# Edits to a nanobody designed against a hemerythrin-like protein

The target was a hemerythrin-like domain-containing protein from Eubacteriales Family XII. Incertae Sedis.

Target sequence: MHIYKWDESLKTDHANVDNDNHTIVKTAQTLSNLILRNDDHNKIIEAAKSLENVIFAHFELEEMMQLYSNFNNYNEHKRQHARLLKEFTRLINRIVSDPESKAHASELDRLIEQTYFDHIRKHDTEAAKYILQRDYYHN

Starting nanobody (VHH), numbered sequentially along the chain: EVQLVESGGGLVQAGGSLRLSCAASGSNFSNYWIGWYRQAPGKQRVVVASIKGESNTLYSNSVKGRFTISRDNAKNTVYLQMNSLKPEDTAVYYCWLFRPARPDYWGQGTQVTVSS

Backbone model:
Amino acid sequence: MHIYKWDESLKTDHANVDNDNHTIVKTAQTLSNLILRNDDHNKIIEAAKSLENVIFAHFELEEMMQLYSNFNNYNEHKRQHARLLKEFTRLINRIVSDPESKAHASELDRLIEQTYFDHIRKHDTEAAKYILQRDYYHN
Amino acid sequence: EVQLVESGGGLVQAGGSLRLSCAASGSNFSNYWIGWYRQAPGKQRVVVASIKGESNTLYSNSVKGRFTISRDNAKNTVYLQMNSLKPEDTAVYYCWLFRPARPDYWGQGTQVTVSS
């Protein structure tokens, strides 16, 4: 069983951003462990699709908040999301095509613990501080 | 592929009203944020208003209480009702379809000019 370490360095102090990031990490952990156990292939495929969906929803939420907060690095953050989404989608497509390959679990774990956590620490925390000082109108 | 076509721009006196329309084709936009940016001369584009679904709306602070975004699903069209217009609202207004982690789709823009 593989466990990702969720620690203080991953908190942004924005409740919605932190909830989304936690959901992504939890969903990825579930998927990695299903793969390692060689669990039911439909469960693996469903978990992979769920991971893609929660990542997409998080990027939507964060980018919309950045946009309305006039975040100076909005375009760069969107490009970072584009790079991340490309890596996740490629891996998710391979998992869906070959759910019995345990090598995908190692690829997912590296993508989460090295690439995604680094993104949270470097870019999500900066954006969240800016968003919390924002003033925007909501109808 | 999505195409966005704006209409309804023009010249209006301060205090007046205009209604912009954006017809979208090539895809159903009901599951996406769609809305309006504007670009004043010599300035960068800034978001004005956006809508997702039936009633999920966001507005910039500069248009608070004056602009209303709405949609007609049967026509695949989004509207921006602009009331109490000010000279500061003078800009090219772009219809815009938001895509998470991907470049957005843009219309060609429609000029709105508010004279004092």

All structures and binding effects described here were predicted by computation, and none was measured.

(1) T57→S, in CDR2 of the binder, ranked about the same as the starting design. T57 had only grazed target H138 and N139, at the end of the target chain, and serine made no lasting contact. The edit kept the hydroxyl and removed a methyl group, which apparently contributed little. The starting design remained the current lead.

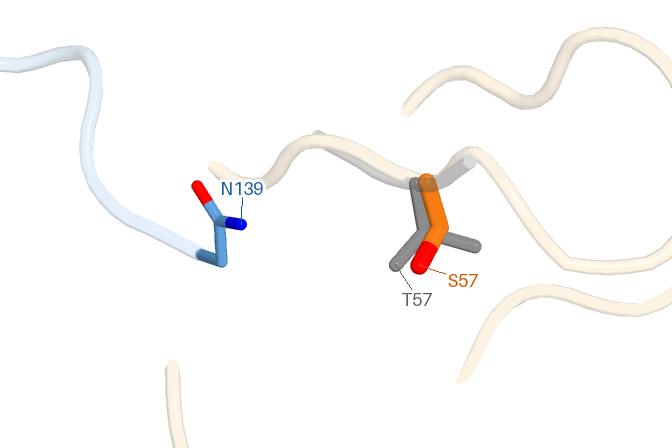
T57→S near target N139, with the old side chain in gray, the new one in orange and the target in blue. The close-ups each come from a single predicted structure, whose polar contacts are dashed; the text counts only contacts that most of the models share.

(2) The CDR3 edits F98→D, P100→L and A101→G together produced a large predicted loss and were dropped. In the current lead, binder F98 lay against target E60, E63 and M64, and binder P100 against target F56, F59 and E60. Binder A101 touched target H81 and L85 and made a backbone hydrogen bond to target E63. The edited nanobody could not be placed reliably, so its contacts were unknown. Aspartate may have been repelled by the glutamates, and losing a proline while gaining a glycine may have loosened the loop, but these effects could not be separated.

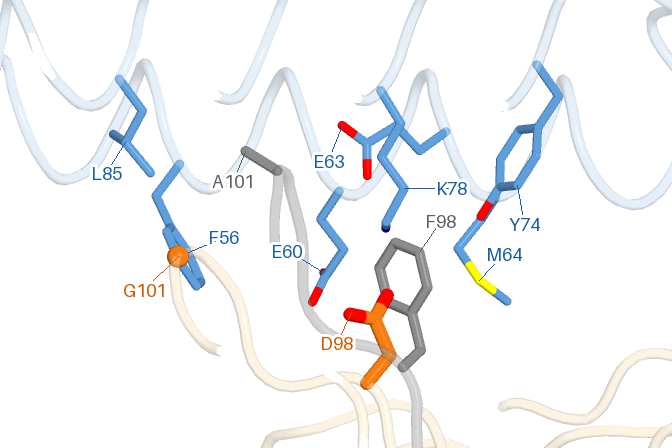
A101→G and F98→D, overlaid on the earlier design's pose, with target F56, E60, E63, M64 and L85.

(3) With T57→L, predicted binding was essentially unchanged. Where threonine had brushed the end of the target chain, leucine rested on target N139, and their backbones formed a hydrogen bond. Chain ends are often mobile, which may explain why the closer contact brought no benefit. The binder kept T57.

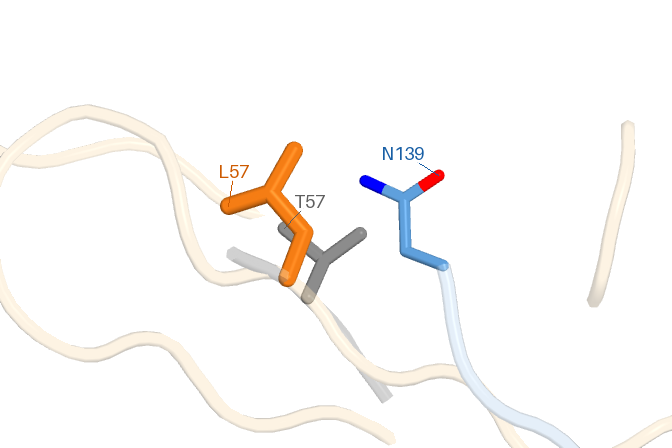
T57→L beside target N139.

(4) A design combining N31→S, L58→D and A101→E ranked far worse than the current lead and was discarded. Binder N31, in CDR1, had no persistent contact, whereas L58, in CDR2, lay against target Y68 and H138 and made a backbone hydrogen bond to that tyrosine. No dependable model of the new complex emerged. Carboxylates are costly to remove from water, so placing one by target Y68 and another in the alanine's site by target H81 and L85 plausibly did the damage, although neither edit was tested alone.

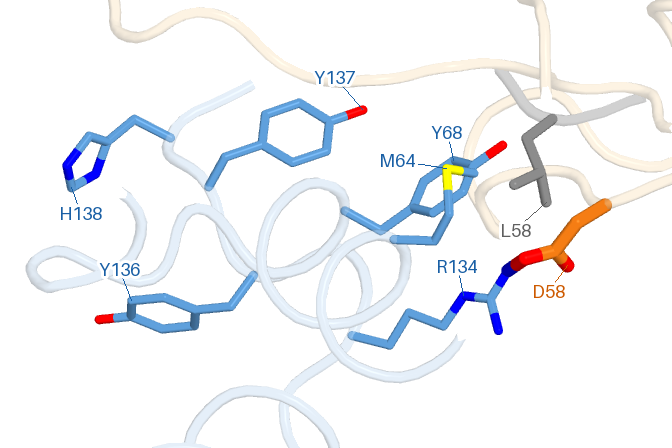
L58→D with target M64, Y68, R134, Y136, Y137 and H138.

(5) When W33→R, T57→Y and F98→N were made together, the modelled interface deteriorated sharply, and none was retained. Binder W33, in CDR1, and F98 had both covered target E60 and M64, while binder T57 was peripheral. The new binding geometry was uncertain. Arginine could in principle pair with a glutamate, but replacing both rings with polar groups probably deprived target M64 of nonpolar cover. The share of each edit remained unknown.

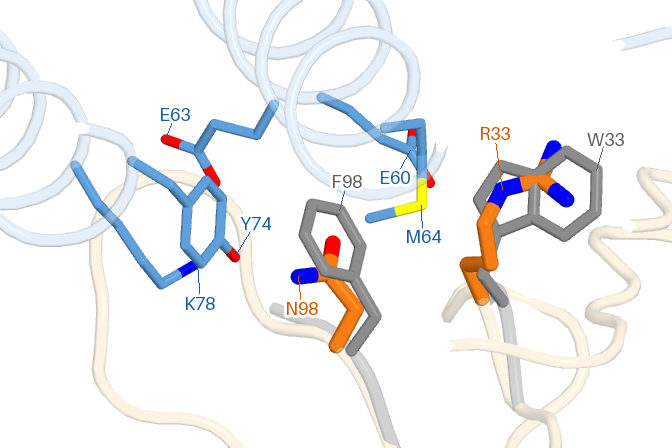
F98→N and W33→R with target E60, E63, M64, Y74 and K78.

(6) W33→F alone was computed to be favorable, and this design became the current lead. Phenylalanine kept the tryptophan's contacts with target E60 and M64. Binder K52, already in a salt bridge with target E60, now also packed against it. The smaller ring may have preserved the aromatic cover while letting the charged pair settle closer together.

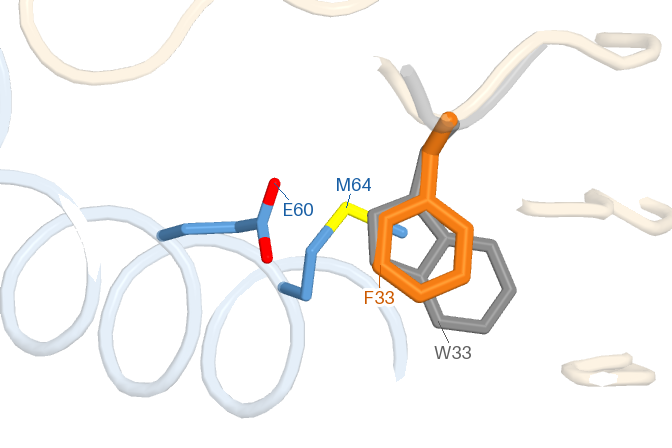
W33→F with target E60 and M64.

(7) The design carrying K52→D in CDR2 was predicted to bind much more weakly. The lysine's salt bridge and packing with target E60 disappeared, and aspartate found no stable partner. The effect reached CDR3, where binder P100 lost target F59 and binder A101 lost target L85, although binder D104 gained a hydrogen bond to target Y74. Reversing the charge probably turned attraction to the glutamate into repulsion. K52 stayed in the binder.

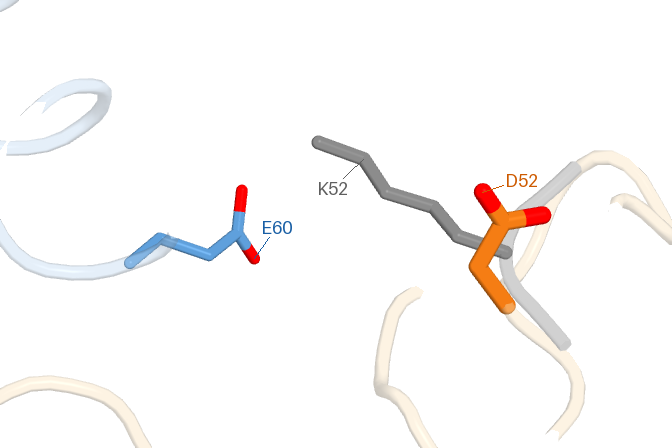
K52→D with target E60.

(8) F98→W was computed to be strongly unfavorable and was not carried forward. Tryptophan touched target E60, E63 and M64, as phenylalanine had, and added a hydrogen bond to target Y74. The contacts therefore did not explain the result. One possibility was that the larger ring fitted this central site only with strain, at a cost the hydrogen bond could not repay.

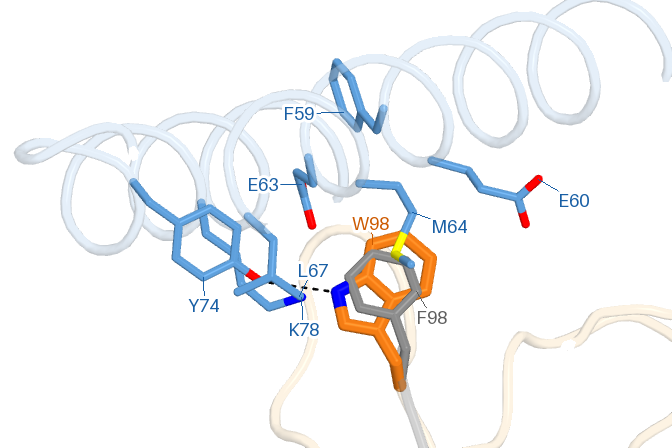
F98→W among target F59, E60, E63, M64, L67, Y74 and K78.

(9) Together, L58→V, P100→I and R102→L ranked worse, leaving the current lead in place. Valine kept the packing and backbone hydrogen bond with target Y68 and also touched target H138. Isoleucine lay on target F56, F59 and E60, like the proline, and leucine preserved the arginine's backbone hydrogen bond to target K78. Binder A101 shifted from target L85 to A82, and binder D104 gained a hydrogen bond to target Y74. CDR3 may have sat less well without its proline, but the largely conserved contacts identified no single cause.

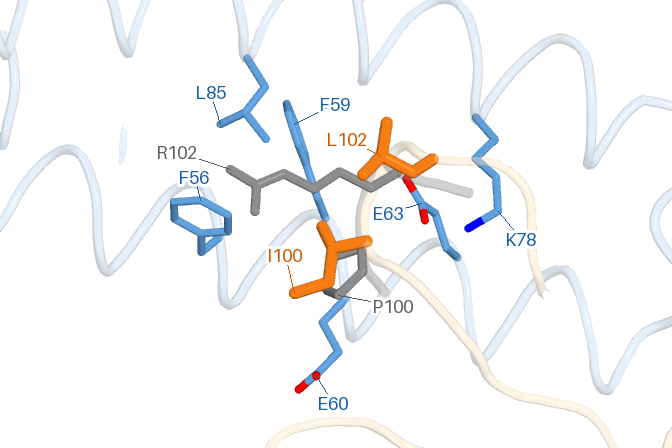
P100→I and R102→L with target F56, F59, E60, E63, K78 and L85.

(10) P103→E, in CDR3, gave a predicted gain and joined W33→F in the current lead. Neither proline nor glutamate contacted the target consistently, so direct contacts offered no explanation. Removing the proline may have relaxed the backbone between binder R102 and D104, which both engaged target K78, or the added negative charge may have attracted that lysine from a distance.

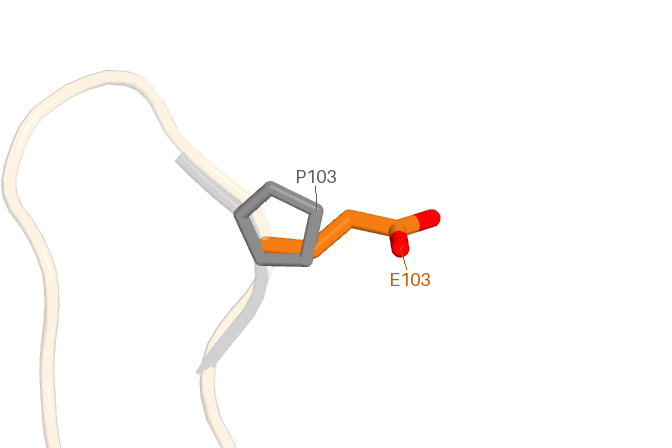
P103→E, with no target residue close enough to be drawn.

(11) After R99→G, the modelled interface deteriorated severely, and the edit was rejected. Binder R99 had made a backbone hydrogen bond to target K78, and the glycine design had no trustworthy bound arrangement. Glycine can form the same bond but allows many more backbone conformations. The arginine may thus have mattered chiefly for holding CDR3 in shape.

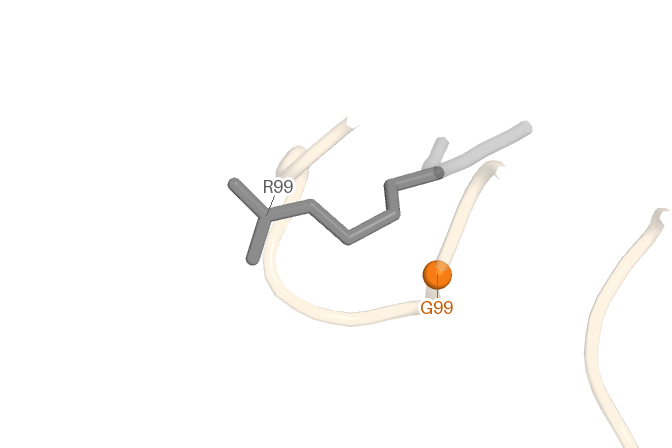
R99→G, overlaid on the earlier design's pose, with no target residue near enough to show.

(12) N28→D, in CDR1, was computed to be neutral. Neither residue had a regular partner on the target, although binder R102 picked up a contact with target L85. A negative charge seemed to be tolerated this far from the interface, and the current lead was unchanged.

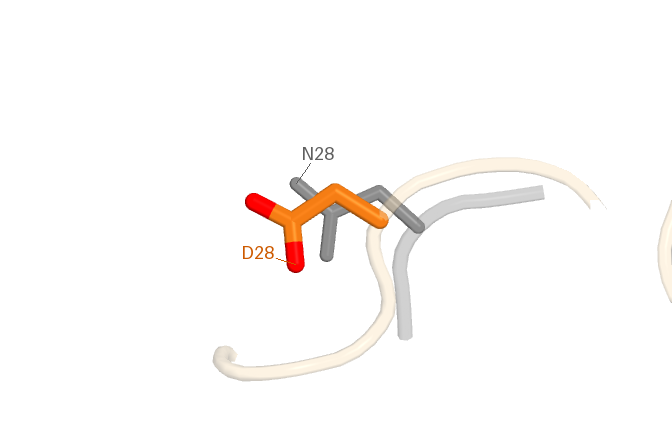
N28→D, with no target residue within drawing range.

(13) S55→T left the ranking about where it was and was not adopted. The serine, in CDR2, had made no sustained contact, and the slightly larger threonine only skimmed target N139. As at binder position 57, reaching the target's last residue appeared to count for little.

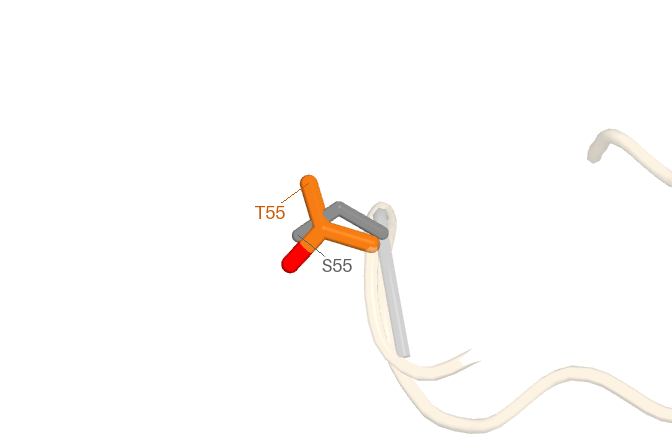
S55→T near target N139.

(14) The design combining N28→D, F29→T and F98→H was predicted to bind more tightly and became the current lead. Binder positions 28 and 29 stayed clear of steady target contact. Histidine gave up the phenylalanine's contact with target E60, remained against target E63 and M64, and formed a hydrogen bond to E63. Binder W96 gained contact with target M64, while framework residues Y37 and V47 lost theirs with target L67. A compact ring able to donate a hydrogen bond plausibly suited this partly acidic, partly nonpolar site. However, although N28→D had been neutral alone, neither F98→H nor F29→T was isolated, so the gain belonged to the combination.

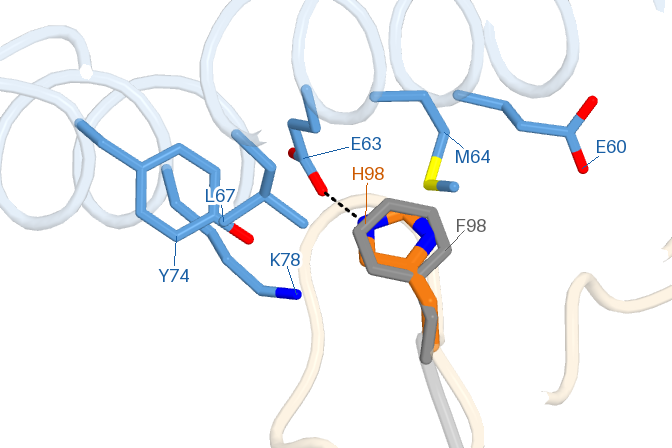
F98→H with target E60, E63, M64, L67, Y74 and K78.

(15) L58→F brought neither a clear predicted gain nor a loss and was not kept. Leucine had touched target M64 and Y68, and phenylalanine also reached target M65, Y136 and H138 but lost the backbone hydrogen bond to Y68. New hydrogen bonds linked binder A49, N56 and T57 to target Y68, H138 and N139, respectively, while binder A101 lost contact with target F59. The broader footprint may have been offset by these losses, or added little because much of it lay near the target's chain end.

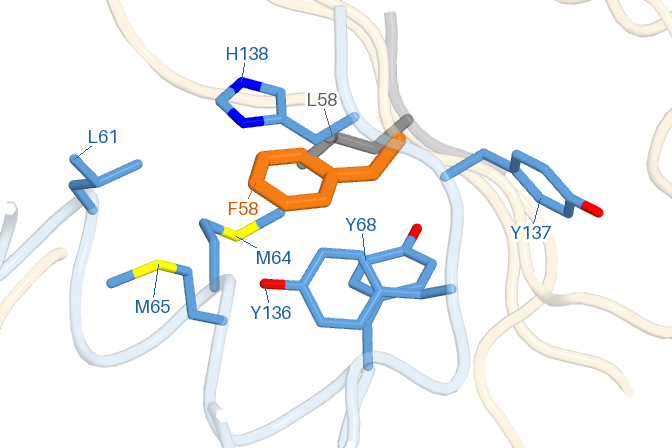
L58→F with target L61, M64, M65, Y68, Y136, Y137 and H138.

The best design overall was design 14, carrying N28→D, F29→T, W33→F, F98→H and P103→E. It ranked far better than the start, and its interface was modelled with confidence.

Final sequence: EVQLVESGGGLVQAGGSLRLSCAASGSDTSNYFIGWYRQAPGKQRVVVASIKGESNTLYSNSVKGRFTISRDNAKNTVYLQMNSLKPEDTAVYYCWLHRPAREDYWGQGTQVTVSS

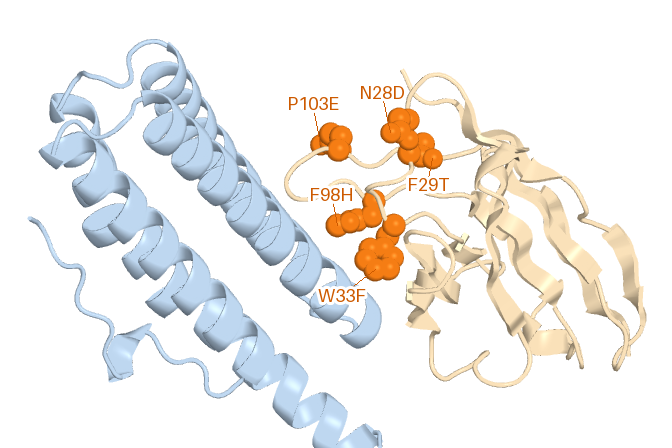
The final complex, with the target in pale blue, the binder in pale orange and the side chains that differ from the start as orange spheres.

Overall, the predictions favored a binder that covered the nonpolar parts of the target's helical face and paired with the charges beside them. Around target E60, E63 and M64, this meant compact rings at binder positions 33 and 98 (phenylalanine and histidine in the best design) and a positive K52. Binder W96 covered target M64 and L67, while target Y68 was held by V47, hydrogen-bonding S50 and a hydrophobic residue, leucine or phenylalanine, at binder position 58. In CDR3, the favored designs kept rigid P100 and small A101 against target F56, F59, H81 and L85. They engaged target K78 through backbone hydrogen bonds from R99 and R102 and a salt bridge from D104, and did better with glutamate than proline at binder position 103.

The predictions disfavored aspartate at binder position 52, tryptophan at 98 and glycine at 99. They also disfavored combinations that put acidic side chains on nonpolar contacts, removed the central rings or replaced P100. Extra contacts with the end of the target chain offered no predicted advantage.